# A nanobody at the strands and loops of a cupin domain

A leucine on a strand of the target, a cupin type-2 domain-containing protein from Candidatus Edwardsbacteria, offered a hydrophobic foothold amid charged loops. Every structure and binding outcome described here was computed, not measured.

Target sequence: MVTIETLDFNTAEKARKGVFSQPQALVNYLHLKQGQEVPKHLANADMVYLIVLQGEGVFNFEEKDHVMKHGQLAAVTRGTPMHITNQRPEDLGFLVIKTPNPEIE

Starting nanobody: QVQLVESGGGLVQPGGSLRLSCVDSRSTISKYDANWYRQAPGKERELVAALLTDGILFYADSVKGRFTISRDNAKNTVYLQMRDLKPEDTAVYYCNLLRSLEDVLGPWGQGTQVTVSS

Predicted complex (target, then binder):
Amino acid sequence: MVTIETLDFNTAEKARKGVFSQPQALVNYLHLKQGQEVPKHLANADMVYLIVLQGEGVFNFEEKDHVMKHGQLAAVTRGTPMHITNQRPEDLGFLVIKTPNPEIE
Amino acid sequence: QVQLVESGGGLVQPGGSLRLSCVDSRSTISKYDANWYRQAPGKERELVAALLTDGILFYADSVKGRFTISRDNAKNTVYLQMRDLKPEDTAVYYCNLLRSLEDVLGPWGQGTQVTVSS
């Protein structure tokens, strides 16, 4: 079975949770305007992949800032502290892929 | 609509103790990671403590050894036990389970004020 989803990179849409949601993986799309953040928290899946699709953001992993822009991606393991901010006037759009899905029992 | 309710804050002298509580009427708290944040006036919100569903613990360096996060599944409640409180701990404290993007992006609840002053 094939499911195709299209993401809206414009500011008219809020962040989209559960672009795909199966036991194997959770795929979320997050969209941050200037000054918005994902507050510091611990990675809660065995692996969390963060893939920048649009714009540029500051991704703090383990108290170290990484400026990431479109085409860049990171992989972090469970328990890694993460904090994501958009300090740019351009919108930041990125995927968060969690494996296995931490929200399915 | 925000369904998390924080309580247990108050005015306390340096060296004192408080226990904060967080109750969620909409969900079973044990199914989600528990997080306590605080925000002092003019400062950014900081993660103070976290307890993941698999038992992983996190404490900010500034509170290690003084604060303990826990949960009571029978009462569906998350706690933050704070001991040896200092003026620097003065802040509004927020509980968040980060269950959804709405939880992450906000708006957050009202929190509970902790004031440490002699």

Numbering runs sequentially along each chain, without an antibody scheme. Residues belong to the binder unless labelled as the target's.

In the starting model, A50, L52 and F58 of CDR2 surrounded that leucine, target L42, while D54 formed a salt bridge with target R78. Framework residues met target P39 and K40, and CDR3 reached target K17, L30, V38 and H41. Each variant was built on the running best and replaced it only if predicted to bind better.

## CDR2 and the tip of CDR3

Following F58W + L101R, the target was predicted to be bound better than by the starting design. W58 kept the phenylalanine's contacts with target K40, L42 and P81, offering them a broader ring. L101 had rested against target A15, K17 and L30. In a shifted pose, R101 stayed beside target K17, formed a salt bridge with target E103 and made backbone hydrogen bonds to target N28 and E103. R99 also paired with target E103, and S100 bonded to target K98. Both mutations were carried forward, their separate contributions unknown.

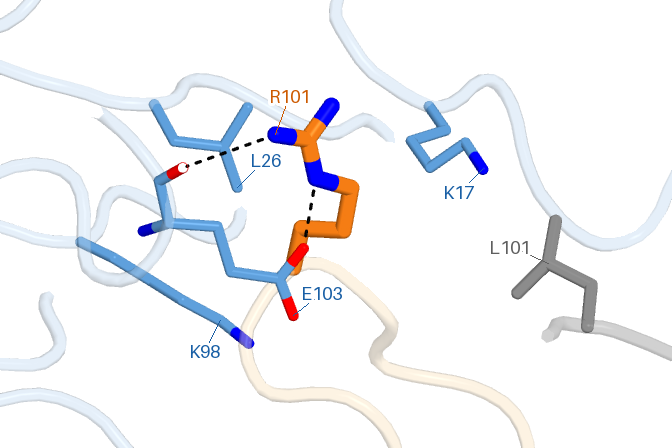
L101R near target K17, L26, K98 and E103, with the old binder laid onto the new pose (old side chain gray, new orange, target residues blue). Each close-up shows one of several predicted models, with close polar atoms joined by dashes; the text counts only contacts that most of the models share.

Were the binder to take on R101G + V104L, the models indicated, binding would be about unchanged. Glycine gave up the arginine's salt bridge and hydrogen bonds, while L104 settled against target P39 and H41, where valine had only grazed target K14, A15 and L30. New packing may have offset the lost polar contacts. The running best stood.

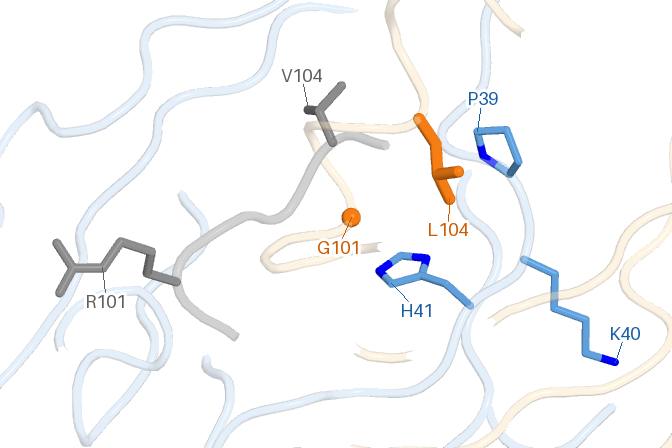
R101G + V104L near target P39, K40 and H41, with the old binder laid onto the new pose.

Introducing L52Q + R101M gave looser predicted binding. Q52 stayed against target L42 and bonded to the backbone of target A43. M101 traded the salt bridge for a largely hydrophobic patch including target L30, V38, M82, I84 and V96. The pose shifted, however, separating I56 from target R78 and R99 from target E103. Burying methionine apparently did not repay the losses.

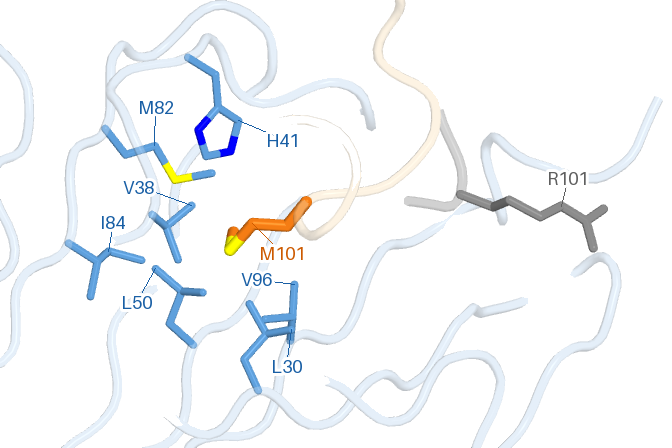
R101M among target L30, V38, H41, M82, I84 and V96, with the old binder laid onto the new pose.

## The body of CDR3 and its CDR1 neighbours

A34L + S100P + V104L was expected to raise affinity for the target. P100 kept serine's backbone bond to target K98, exchanged the one to target E103 for one to target N44, and lay against target P102 and E103. Its ring may have held the loop in a suitable shape. L104 reached target K14, R16 and V38, making firmer contact than valine had. Position 34 made no lasting contact before or after. All three were carried forward.

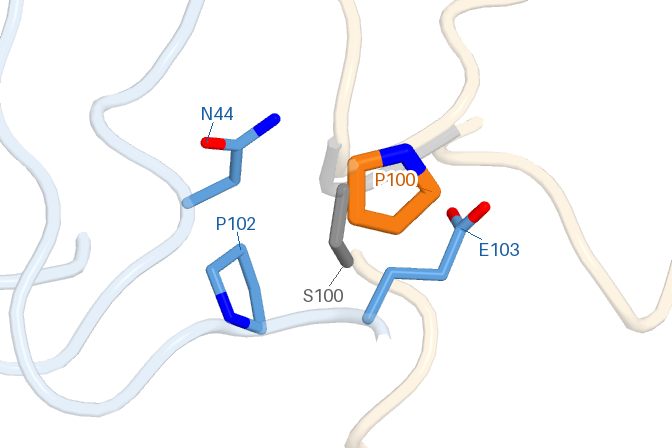
S100P beside target N44, P102 and E103.

In silico, the affinity of D33L + L104Q + L105R declined sharply relative to the running best. L33 still touched target N44 but could not hydrogen-bond as aspartate had. Q104 bonded to the backbone of target A15 but left target V38. R105 remained at target P39, and L98 lost target H41. Polar replacements for the two leucines probably suited this nonpolar stretch poorly.

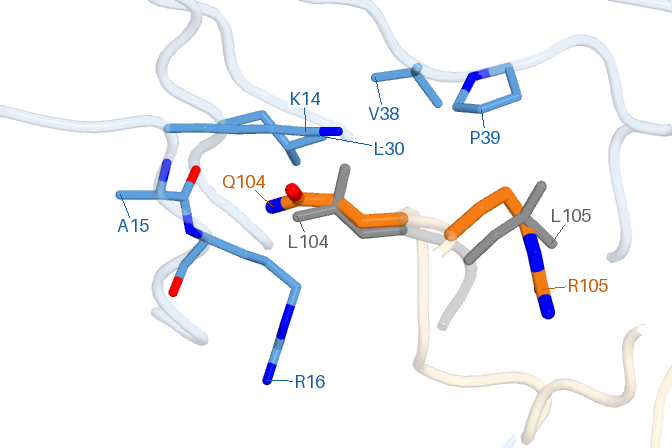
L104Q + L105R near target K14, A15, R16, L30, V38 and P39.

The predicted effect of A50L + R99N + P100K on target engagement was a large reduction. The complex could not be modelled reliably, so the new contacts were unknown. The mutations enlarged a small residue facing target L42, removed the arginine paired with target E103 and replaced the proline. Any of these could have contributed.

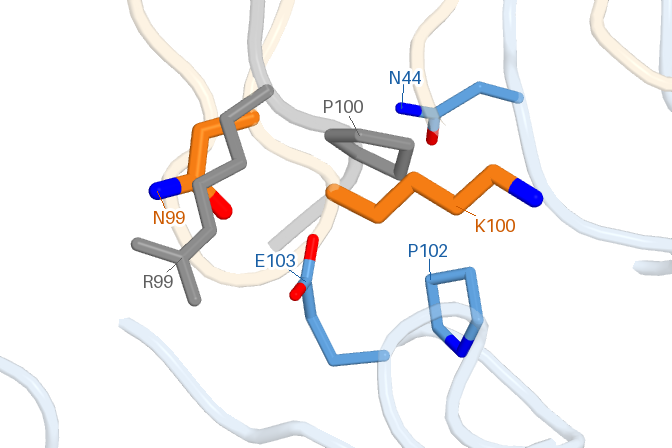
R99N + P100K near target N44, P102 and E103.

Following T28N + L57E + R101G, the target was predicted to be bound better than by the running best. Neither position 28 nor 57 made lasting contact before or after. G101 kept the backbone bond to target N28, although the salt bridges from positions 99 and 101 to target E103 disappeared. P100 now nestled against target N44, and E102 gained a backbone bond to it, despite approaching the like-charged target E103. Glycine may have let the proline-containing loop settle differently. All three were carried forward.

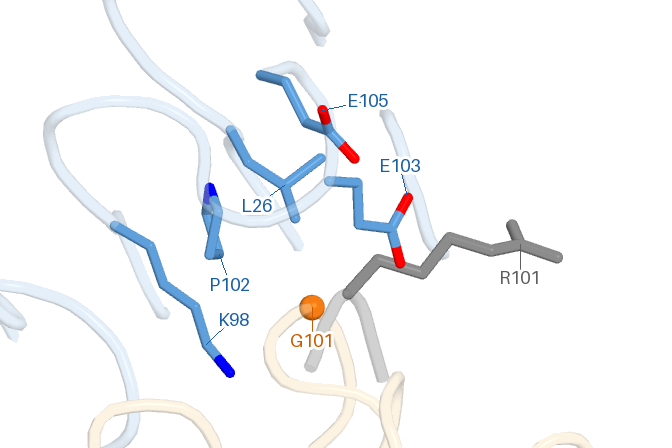
R101G near target L26, K98, P102, E103 and E105.

Were the binder to take on G101L + D103T, the computed result would be weaker binding. L101 lost glycine's bond to target N28 and only skimmed the surface. D103 had hydrogen-bonded to target H41 and formed a salt bridge with target K98; the shorter, neutral threonine did neither. P100 and E102 also let go of target N44, suggesting a wider disturbance of the loop.

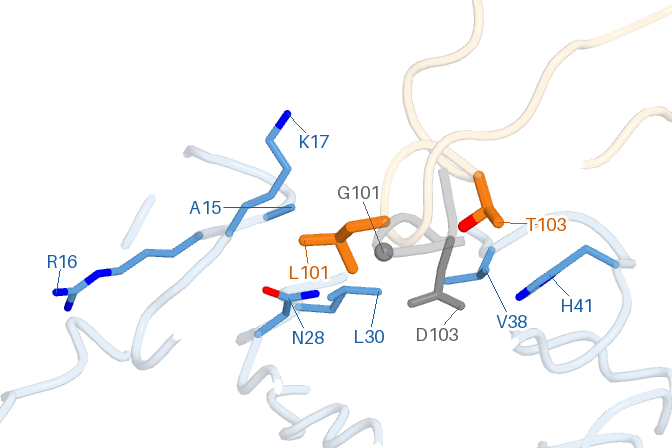
G101L + D103T near target K17, N28, V38 and H41.

Introducing P100I + E102Q loosened predicted binding. I100 kept contact with target P102 but lost proline's backbone bonds to target N44 and K98. Q102 gave up the glutamate's salt bridge with target K17, hydrogen-bonding to target R16 and E103 instead. Removing the like-charge pairing with target E103 was apparently not enough to compensate.

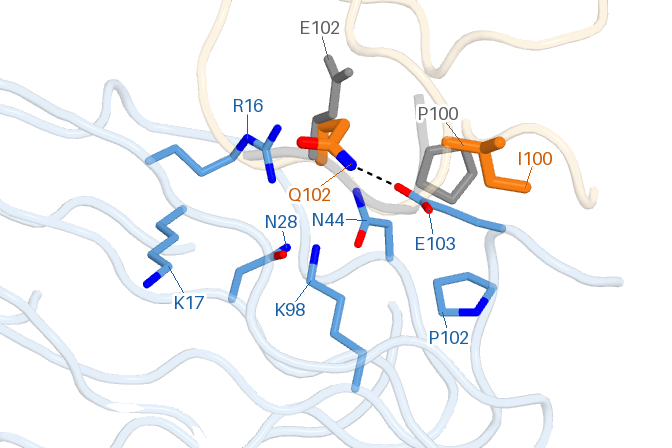
P100I + E102Q near target R16, K17, N44, K98, P102 and E103.

## CDR2 near target R78 and CDR3 near target K98

L52N + I56E + D103E was expected to lower affinity substantially. L52 had touched target L42 and R78, and I56 target R78. N52 lost both contacts, and E56 only brushed the arginine despite its complementary charge. The longer E103 formed salt bridges with target R16 and K98 but left target H41. The added charge pairing seemingly could not replace the lost packing.

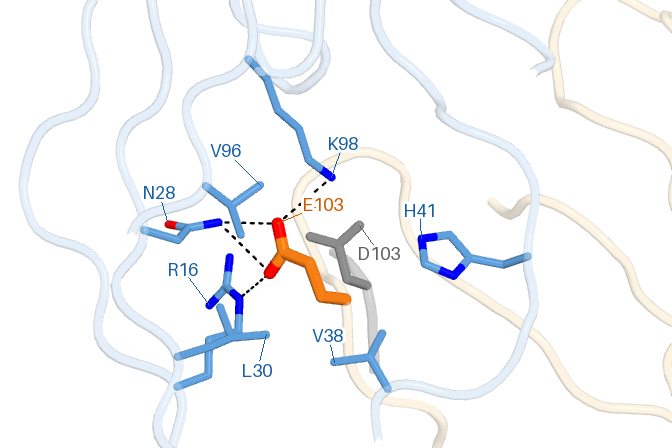
D103E among target R16, N28, L30, H41, V96 and K98.

In silico, the affinity of L52H + P100L fell far below that of the running best. H52 retained target L42 but not R78. L100 lacked proline's backbone bonds and scarcely reached the target, and E102 lost target K17 and N44. The changes at position 102 were consistent with proline organizing its neighbours.

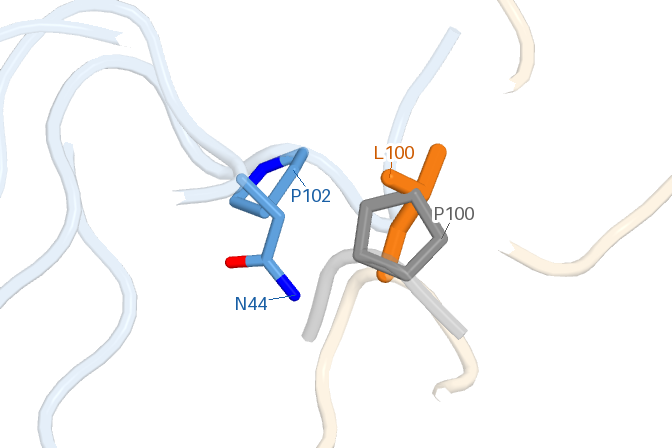
P100L beside target N44 and P102.

For R99W + E102Y + D103Y, predicted target engagement was greatly reduced. W99 hydrogen-bonded to target E103, which arginine had by then only grazed. Y102 lay against target R16, and Y103 against target L30 and V38, but the salt bridges to target K17 and K98 were gone. Aromatic bulk seemed a poor substitute for negative charge beside these lysines.

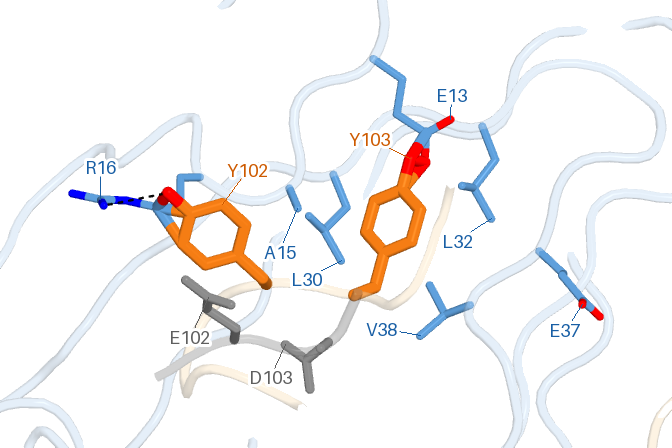
E102Y + D103Y near target A15, R16, L30 and V38.

Following I56F + P100V + D103S, the target was predicted to be bound far worse than by the running best. F56 moved from target R78 to target L42 and G79. V100 kept only target P102, and S103 touched target L30 in place of H41 and K98. The unmutated E102 switched from target K17 to R16, suggesting that the loop had rearranged.

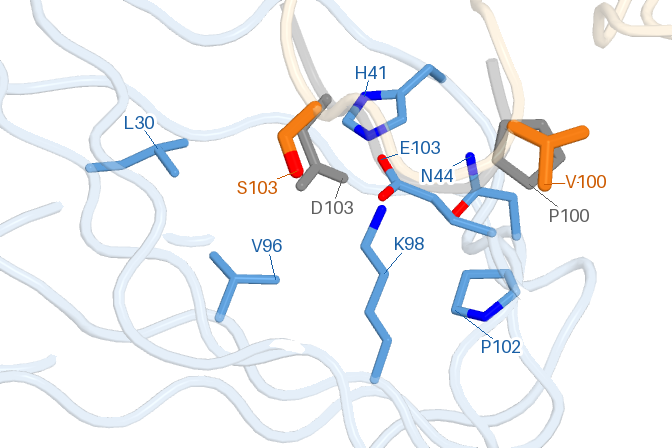
P100V + D103S near target L30, H41, N44, K98 and P102.

Were the binder to take on P100Y + G101Q + D103Y, the modelled result would be a large loss of binding. Y100 leaned against target E103, Q101 found no lasting partner and Y103 just reached target K14. These positions lost their bonds to target N28, H41, N44 and K98, probably because the larger residues could not follow the same close path.

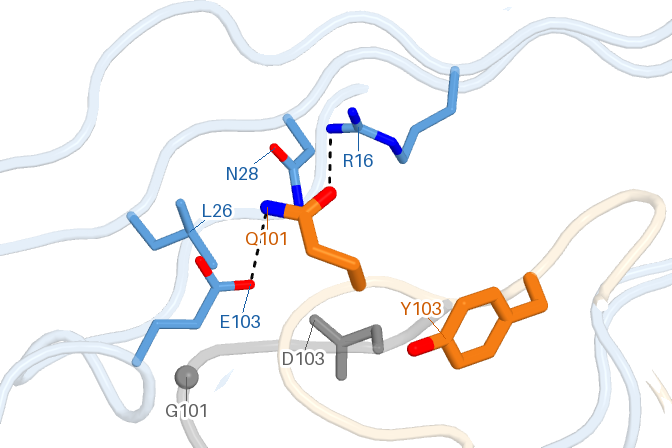
G101Q + D103Y near target R16, L26, N28 and E103, with the old binder laid onto the new pose.

Introducing D54P + P100L gave looser predicted binding. P54 lost the aspartate's salt bridge with target R78 and made no lasting contact. L100 again lacked proline's backbone bonds. L104 gained target A15, apparently too little to make up for losses in both loops.

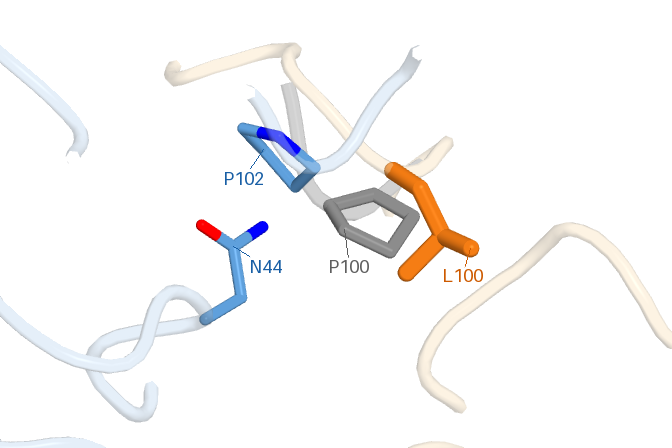
P100L next to target N44 and P102.

## CDR3 along target V38 and H41

L98V + E102Q + L104R was expected to lower affinity sharply. The shorter V98 no longer reached target H41, and D103 also lost its packing there. Q102 lay against target R16 without the bridge to target K17. R104 lost the leucine's contacts with target K14 and V38, perhaps repelled by the basic loop nearby.

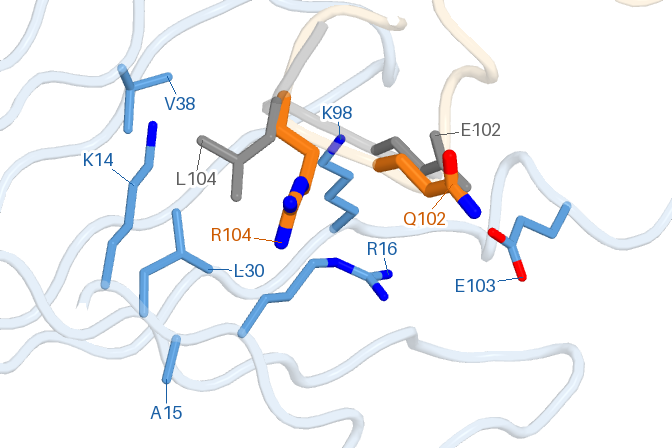
E102Q + L104R near target K14, R16, V38, K98 and E103.

In silico, the affinity of W58M + P100R + D103E declined steeply relative to the running best. M58 retained target L42 but lost K40 and P81, which the broad ring had spanned. R100 bonded only to the backbone of target P102. E103 again paired with target R16 and K98 while leaving target H41, so retaining the charge did not preserve the aspartate's fit.

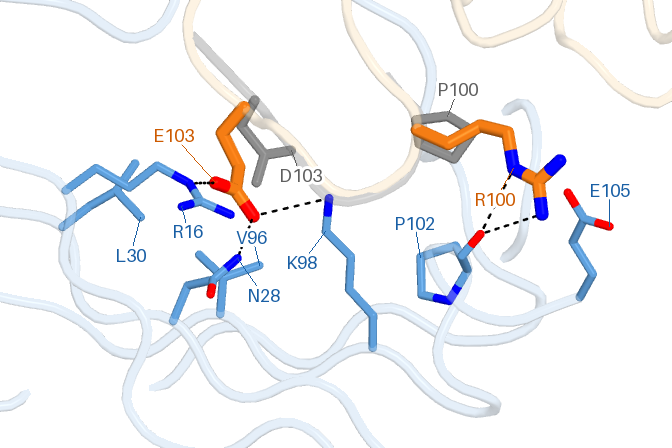
P100R + D103E near target R16, N28, L30, K98 and P102.

The predicted effect of D33G + D103N on target engagement was a reduction. D33 had been only marginally in touch with target N44, and glycine made no lasting contact. N103, similar in size to aspartate but neutral, lost target H41 and K98 and rested against target L30. E102 also lost target K17. Charge at position 103 therefore seemed to matter, although the mutation was not tested alone.

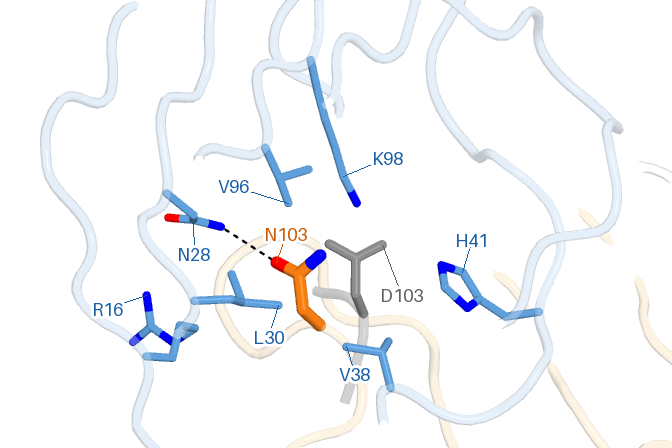
D103N among target N28, L30, V38, H41, V96 and K98.

## The complex as a whole

The best design overall carried T28N + A34L + L57E + F58W + S100P + L101G + V104L relative to the start. It was predicted to bind far better than the starting nanobody, with a confidently modelled interface. Contacts did not explain any contribution from positions 28, 34 or 57.

Final nanobody: QVQLVESGGGLVQPGGSLRLSCVDSRSNISKYDLNWYRQAPGKERELVAALLTDGIEWYADSVKGRFTISRDNAKNTVYLQMRDLKPEDTAVYYCNLLRPGEDLLGPWGQGTQVTVSS

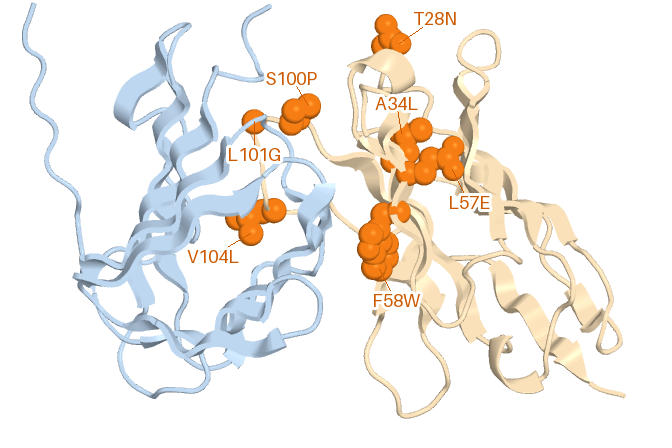
The final complex, with the target pale blue, the binder pale orange and side chains differing from the start as orange spheres.

Because mutations were always combined, preferences at single positions remained inferences. Around target L42, the predictions favored nonpolar A50 and L52 and a broad aromatic ring at position 58, also covering target K40 and P81. At target R78, they favored aliphatic L52 and I56 alongside acidic D54.

In CDR3, they favored proline at position 100 followed by glycine, with the loop's backbone bonding to target N28, N44 and K98. Glutamate at 102 suited target K17, and the shorter aspartate at 103 suited target H41 and K98. Leucines at 98, 104 and 105 covered target H41, V38 and P39, respectively.

The predictions disfavored replacing P100, neutralizing or enlarging the CDR3 acids, and putting polar or basic residues in place of the contacting leucines. New hydrophobic contacts or salt bridges were not favored when they came at the cost of this arrangement.